# Side-chain changes in a nanobody directed at a BsuPI domain protein

The target was the intracellular proteinase inhibitor BsuPI domain-containing protein.

Target sequence: MALEGTLDATVSTDGIDDSVTFEFTVTNTDSSAAELQFPDAAKAEFVVEDEGREVWRFSDGRMFAQVVSSERLAPDESATYEAEWSDPQPGEFTVAAELRAREMTCEARMSVTVPE

Starting nanobody, numbered sequentially rather than by an antibody scheme: QVQLVESGGGLVQPGGSLRLSCAASGFTFSKYAMNWVRQPPGKGLEWVSGISADGSHTTYADSVEGRFTIIRDNDKKMVYLQMTSLKTEDTAVYYCAKDQSKSPNSNGPDAAFSSEGQGTQVTVSS

Modelled complex:
């Protein structure tokens, strides 16, 4: 259990540019440093589902530059990955976040409510 | 409501210079590394340059190193790309992109993110 994930959502419903911002925080709970290697610019994936049916995916409709990168996490250090769901439909959803690093996995899930 | 608005593109002769600007809003700008990416005609997205959140570390694609300079102004929430010695192969739509990650100790902007804005066209033609 080297990486621990938490997921938070902030709903903004100002009536013009409604959105949900997701923050996926990955913490190294191991006693040694973790090296997160990313094969492209999509470091974390986010999926929103309505009772098992995918209604939004962060990577959909986006092109990602093919550039390899890495991030190092010392013990107890965290990194946060962000995504924005623009013009969300109202309802209650499950959102899942997944770290897209090589050789390391981390996931988190939460419920989010988008008001009418 | 991340918004990134690119400007400063145009038509320029080979060997010329341009400065691209990117105005950012809707997020805590100083917490994120920023990148420039470009899409040449008929091709996919190509990473150009990156700059760390505090501006202390910059990186460049081999094809632009020595010719382009990335700069940020955290007070004004702006990213710039100063381009010199432009070549016809620099012709592309240029986008600025926010790094997906934030961390107090991020090791800089190692990856480019796909476009959030309309981009700004740079055309280098003799």
């Amino acid at each position: 259990m080297a990486l621990e994930g938490t997921l938070d959502a902030t709903v903004s419903t100002d009536g013009i540019d409604d959105s949900v911002t997701f923050e996926f925080t990955v913490t190294n709970t191991d006693s040694s440093a973790a090296e997160l290697q990313f094969p492209d610019a999509a470091k974390a994936e986010f999926v929103v589902e309505d009772e098992g049916r995918e209604v939004w995916r962060f990577s959909d409709g986006r092109m990602f530059a093919q550039v390899v990168s890495s991030e190092r996490l010392a013990p107890d250090e965290s990194a946060t990955y962000e995504a924005e769901w623009s013009d969300p439909q109202p309802g209650e959803f499950t959102v899942a976040a997944e770290l897209r690093a090589r050789e390391m996995t981390c996931e988190a899930r939460m419920s989010v409510t988008v008001p009418e | 409501q991340v918004q990134l608005v690119e400007s400063g593109g145009g038509l320029v002769q080979p060997g010329g210079s341009l400065r691209l600007s990117c105005a950012a809003s809707g997020f805590t700008f100083s917490k994120y590394a920023m990148n420039w990416v470009r899409q040449p005609p008929g091709k996919g997205l190509e990473w150009v340059s990156g700059i760390s959140a505090d501006g202390s570390h910059t990186t460049y694609a081999d094809s632009v190193e020595g010719r382009f300079t990335i700069i940020r102004d955290n007070d004004k929430k702006m990213v710039y790309l100063q381009m010199t010695s432009l070549k016809t192969e620099d012709t592309a739509v240029y986008y600025c992109a926010k790094d997906q990650s934030k961390s107090p100790n991020s090791n800089g902007p190692d990856a480019a993110f796909s476009s959030e804005g309309q981009g700004t066209q740079v055309t280098v033609s003799s």

All structures and binding outcomes here were predicted, not measured.

## The binder's CDR3 and CDR2 loops

Step 1 made the binder changes Lys98His, Gln100Leu and Asn107Gln. The starting design, the first template, could not be reliably placed on the target, so the old residues had no assignable contacts. The changes were predicted to reduce affinity and were dropped. The variant also lacked a reliable placement, leaving no structural explanation.

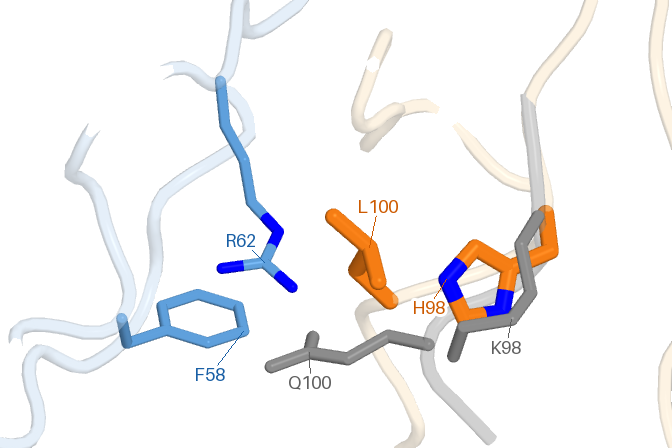
Gln100Leu and Lys98His near target Phe58 and Arg62, with the old binder overlaid on the new pose (old side chains gray, new ones orange, target residues blue). The close-ups each come from a single predicted structure, whose polar contacts are dashed; only those that persist from model to model count as bonds in the text.

Step 2 combined Asp54Asn, Ser56Gly and Ser114Glu, again at positions with no known partners. The modelled interaction suffered, and the template stayed. No dependable binding mode emerged to show why.

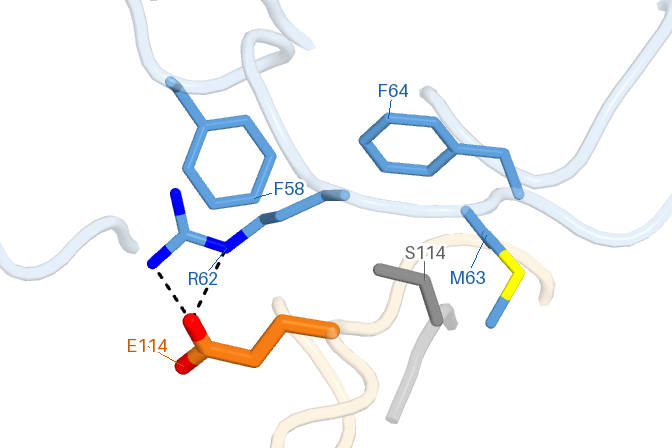
Ser114Glu with target Phe58, Arg62, Met63 and Phe64.

Step 3 introduced Ser101Arg and Ser114Asp, replacing two serines whose contacts were likewise undefined. Predicted affinity rose sharply, and the variant became the template. Binder Arg101 formed a salt bridge with target Glu71 and lay against Ala79 and Tyr81, while binder Asp114 only grazed target Arg62. Arginine probably suited this site by offering both a long stem for packing and a charged tip, although neither change was tested alone.

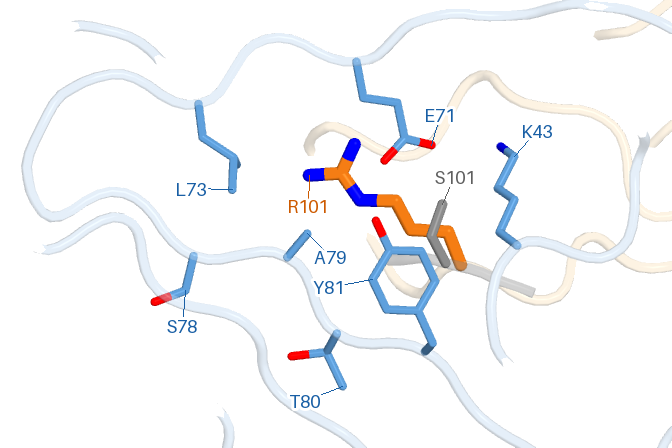
Ser101Arg with target Glu71, Ala79 and Tyr81.

Step 4 made Lys102Thr, Asn105Lys and Asn107Tyr. Binder Lys102 had formed a salt bridge with target Glu23 and met Thr80 through packing and a backbone hydrogen bond. Binder Asn105 had no steady partner, and Asn107 brushed target Lys43. The set was predicted to reduce affinity greatly and was discarded. The binder no longer docked reliably, possibly because threonine could not replace the lysine's charge pairing, though the other changes may have contributed.

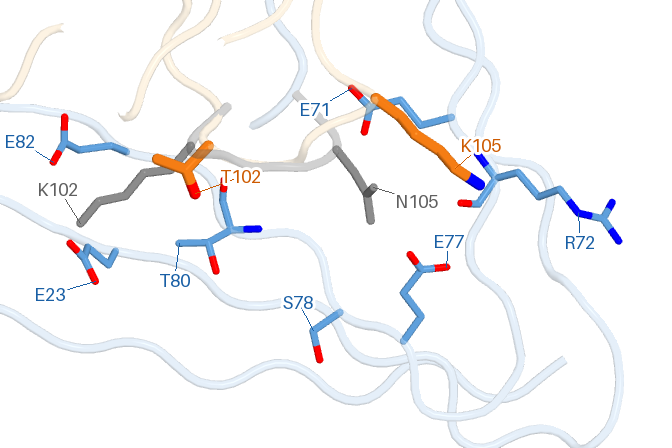
Lys102Thr and Asn105Lys near target Glu23 and Thr80, with the variant overlaid on the earlier pose.

## CDR3 along the target's Arg62 loop

Step 5 brought in Asp110Asn, Ala111Gly and Phe113Asp. The old residues had made only glancing contacts: Asp110 with target Ala41, Phe58 and Phe64, Ala111 with target Ala41, Met63 and Ala65, and Phe113 with target Arg62. The computed interaction benefited, and all three changes were kept. Binder Asp113 and Glu116 now formed salt bridges with Arg62, while Asn110 and Gly111 skimmed target Lys43 and Ala41, respectively. Binder Gln39 gained packing against target Met63, and binder Ala112 lost its packing against Arg62. Better charge pairing around this arginine was a plausible contributor.

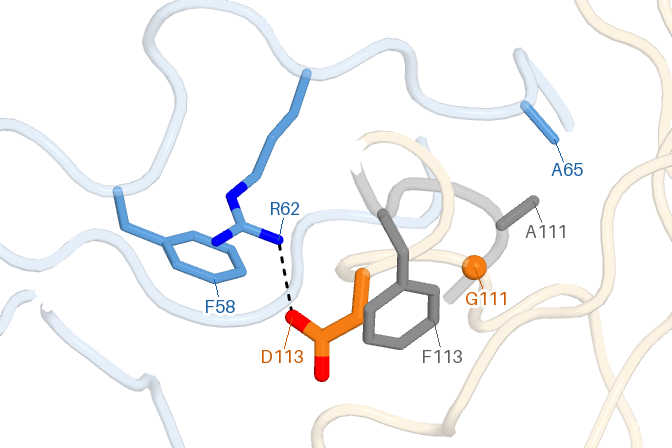
Ala111Gly and Phe113Asp with target Phe58, Arg62 and Ala65.

Step 6 made Ala53Gly and Ala112Gly. Binder Ala53 had no lasting contact, and Ala112 lightly touched target Ala41 and Phe64. With both glycines in place, expected affinity rose, giving a new template. Gly53 still had no partner, Gly112 added faint contacts with target Met63 and Ala65, and binder Gln1 gained a hydrogen bond to target Ser86. Removing the methyl group at 112 may have let the two loops fit more closely.

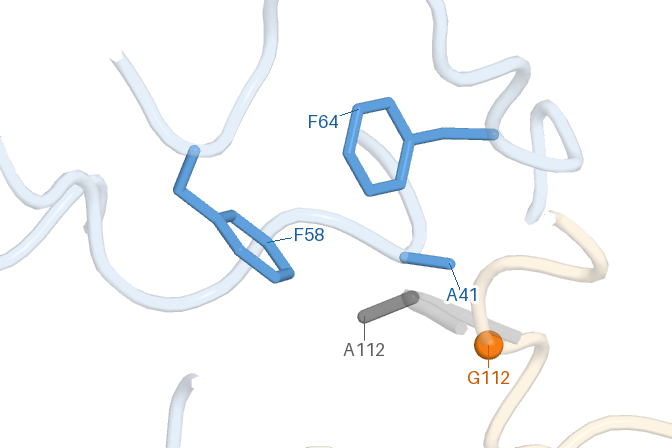
Ala112Gly with target Ala41, Phe58 and Phe64.

Step 7 paired Ser56Gly with Pro109Gly. Binder Ser56 had no regular partner, whereas Pro109 rested on target Val67. The pair was predicted to leave affinity about the same and was not adopted. Neither glycine held a contact, but binder Asn110 now packed against target Ser69, and binder Gly112 and Asp114 formed backbone hydrogen bonds with target Ala65 and Met63, respectively. These gains may have offset the lost proline packing.

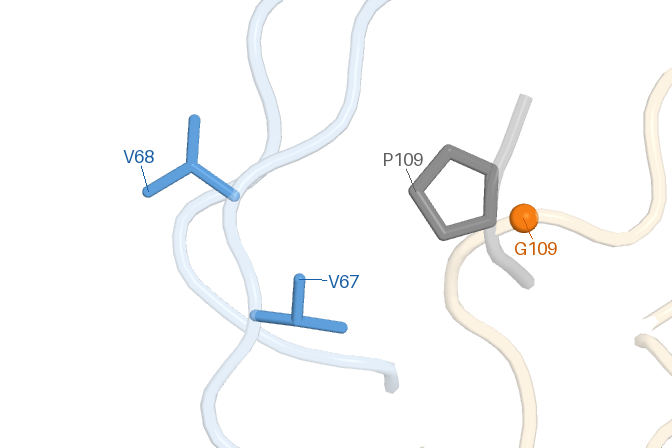
Pro109Gly with target Val67 and Val68.

Step 8 combined Lys31Asp, Asn107Asp and Pro109Gly. Of the old residues, only Pro109 had steadily touched the target, at Val67. The modelled interaction benefited, and this variant became the template. None of the new residues made a steady contact, but binder Asn110, Gly112 and Asp114 gained the same interactions as in step 7. The contacts therefore did not explain why the two steps fared differently.

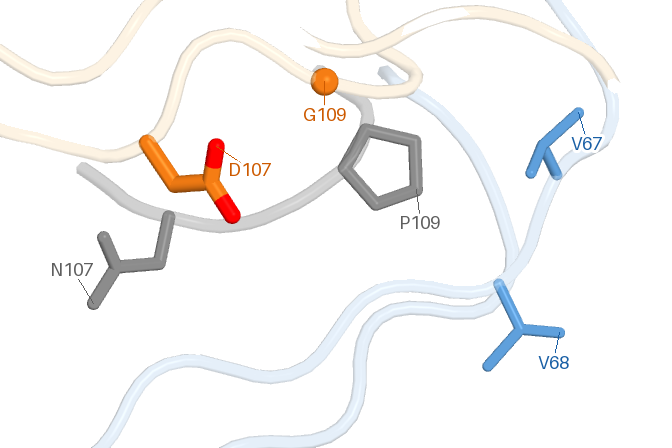
Pro109Gly and Asn107Asp with target Val67 and Val68.

Step 9 made Lys102Ala, Asp114Ala and Ser115Gly. Binder Lys102 had engaged target Glu23 and Thr80, while Asp114 and Ser115 had packed against and hydrogen-bonded to target Met63 and Arg62, respectively. Predicted affinity fell steeply, and the template was retained. Both alanines kept their backbone-to-backbone bonds, but the Glu23 salt bridge and the other contacts with Thr80 and Met63 disappeared. Gly115 only grazed Arg62, and binder Tyr32 came off target Glu82. Backbone pairing apparently could not compensate for the missing side chains.

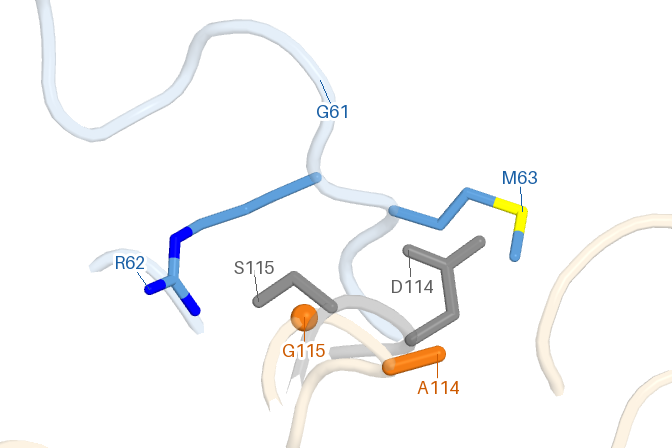
Asp114Ala and Ser115Gly with target Gly61, Arg62 and Met63.

Step 10 introduced Asn110Ile and Gly111Leu. Binder Asn110 had lain against target Val67 and Ser69, hydrogen-bonding to Ser69 and the Val68 backbone, while Gly111 brushed target Ala41 and Ala65. The changes were predicted to reduce affinity greatly and were dropped. Ile110 kept only the Val67 packing, Leu111 skimmed target Ala41, Ala42 and Lys43, and binder Gly112 lost its bond to Ala65. Isoleucine's side chain cannot form hydrogen bonds, and leucine's bulk may have displaced the neighbouring backbone.

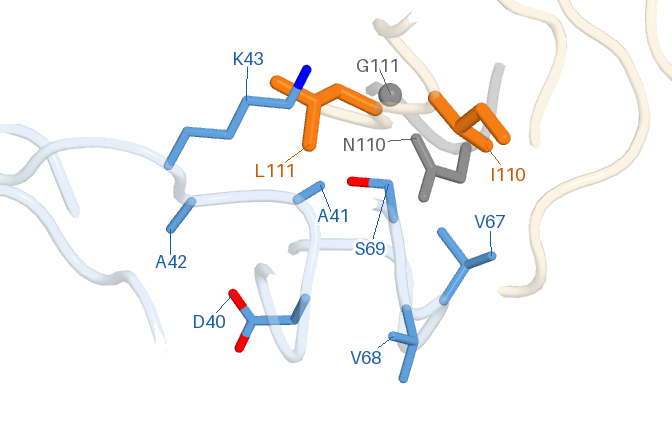
Asn110Ile and Gly111Leu with target Ala41, Lys43, Val67, Val68 and Ser69.

Step 11 made Asp113Ile and Ser115Glu. Binder Asp113 had formed a salt bridge with target Arg62 and packed against Phe64, and binder Ser115 had hydrogen-bonded to Arg62. The computed interaction suffered, so the template stood. Ile113 made packing and a backbone bond with target Met63, and Glu115 lay against target Gly61, but the three contacts gained in step 8 were lost. The loop seemed to have shifted on giving up two links to Arg62, and the new acid at 115 did not restore the salt bridge.

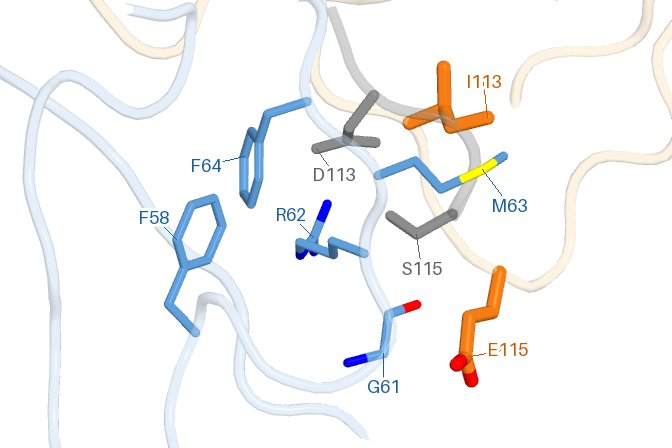
Asp113Ile and Ser115Glu with target Gly61, Arg62, Met63 and Phe64.

Step 12 combined Asp113Gly and Asp114Phe, replacing one aspartate that met target Arg62 and Phe64 and another that held target Met63. Expected affinity fell, and neither change was kept. Phe114 packed against target Phe58, Arg62 and Phe64, while Gly113 made only light contacts. Binder Asn110 lost its packing on target Ser69, and binder Gly112 and Ser115 lost their hydrogen bonds. The aromatic packing probably did not repay the loss of this polar network.

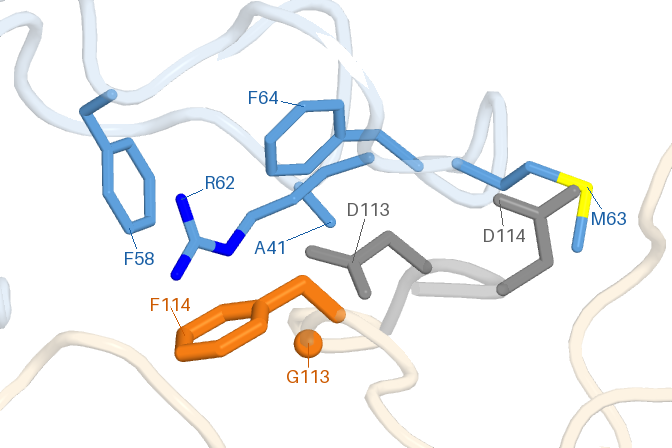
Asp114Phe and Asp113Gly near target Phe58, Arg62, Met63 and Phe64, with the old binder overlaid on the new pose.

## CDR1 and the two ends of CDR3

Step 13 made Asp31Asn and Asp113Phe. Binder Asp31 had no steady partner, while Asp113 engaged target Arg62 and Phe64. The pair was predicted to weaken binding severely and was discarded. No reliable placement remained. Loss of the salt bridge was a plausible factor, although phenylalanine at 113 had allowed a defined complex in step 3.

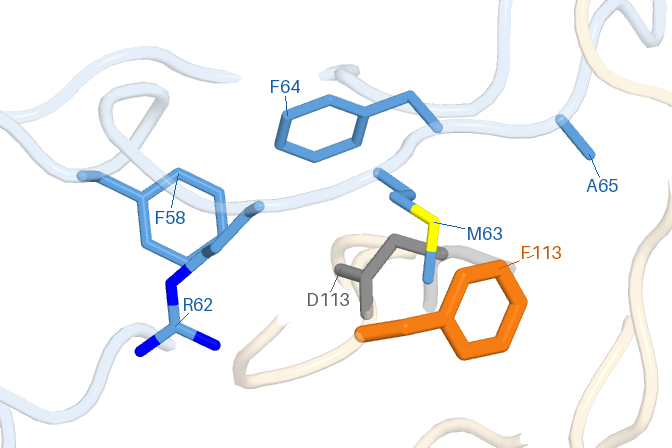
Asp113Phe with target Phe58, Arg62, Met63 and Phe64.

Step 14 paired the same Asp113Phe change with Arg101Met. Binder Arg101 had packed against target Glu71, Ala79 and Tyr81 and formed a salt bridge with Glu71. The modelled interaction suffered greatly, leaving the template unchanged. Met101 kept the packing without the charge pair, and Phe113 exchanged Arg62 for packing and a backbone bond with target Met63. Binder Tyr32 lost its packing and Gly112 its backbone bond. Removing two salt bridges likely outweighed the relief of a like-charge approach between binder Asp99 and target Glu71.

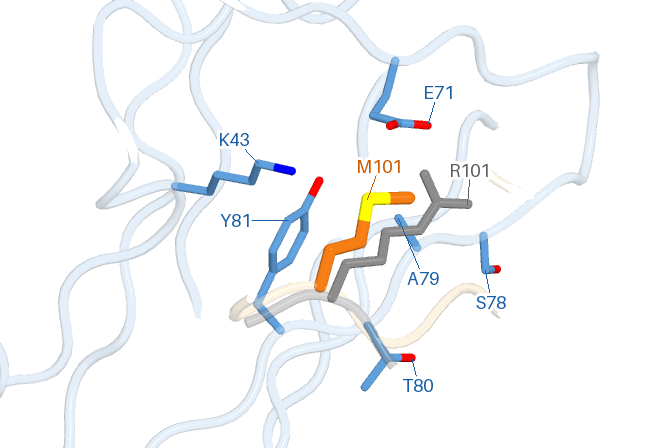
Arg101Met with target Glu71, Ala79 and Tyr81.

Step 15 introduced Tyr32Gly, Asp99Gly and Gly111Leu. Binder Tyr32 had rested on target Glu82, Asp99 had formed a salt bridge with target Lys43 while lying near Glu71, and Gly111 had grazed target Ala41 and Ala65. Predicted affinity fell sharply, and the changes were dropped. The variant could not be placed reliably. Lost packing, the lost salt bridge or bulk at 111, also present in step 10, could each have contributed.

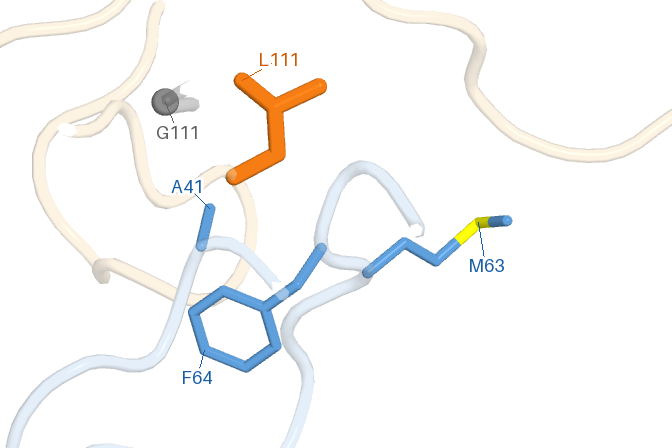
Gly111Leu near target Ala41, Met63 and Phe64, with the variant overlaid on the earlier pose.

## The interface as a whole

The best design was the template from step 8, which had a confidently modelled interface and was predicted to bind far better than the start. It carried Lys31Asp, Ala53Gly, Ser101Arg, Asn107Asp, Pro109Gly, Asp110Asn, Ala111Gly, Ala112Gly, Phe113Asp and Ser114Asp.

Final sequence: QVQLVESGGGLVQPGGSLRLSCAASGFTFSDYAMNWVRQPPGKGLEWVSGISGDGSHTTYADSVEGRFTIIRDNDKKMVYLQMTSLKTEDTAVYYCAKDQRKSPNSDGGNGGDDSEGQGTQVTVSS

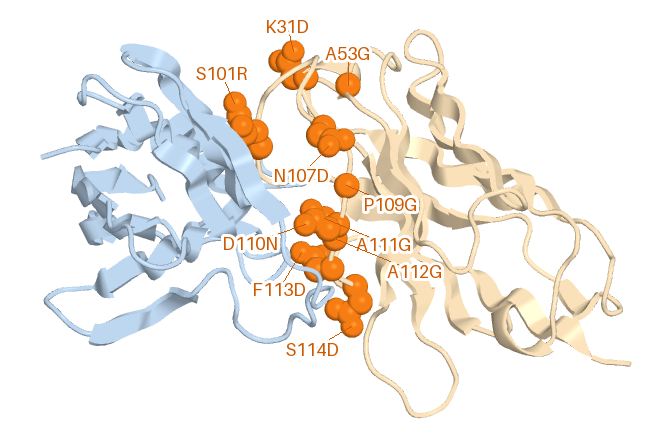
The final complex, with the target pale blue, the binder pale orange and side chains that differ from the start as orange spheres.

Against the target's acidic strands, the predictions favored long, positively charged side chains: binder Lys98, Arg101 and Lys102 paired with target Glu82, Glu71 and Glu23, respectively. Binder Gln100 and Lys102 added backbone bonds to target Glu82 and Thr80, supported by binder Tyr32 packing on Glu82 and binder Asp99 pairing with target Lys43.

Along the target loop from Arg62 to Ser69, the predictions favored small or polar binder residues. These were a hydrogen-bonding asparagine at 110, glycines at 111 and 112, an aspartate at 114 against target Met63, and Asp113, Ser115 and Glu116 around target Arg62. They disfavored variants that removed the positive charge at 101 or 102, removed the acid at 113, put leucine at 111, or placed hydrophobic side chains at 110 or 114. Because every step combined changes, these preferences for individual positions remained inferences.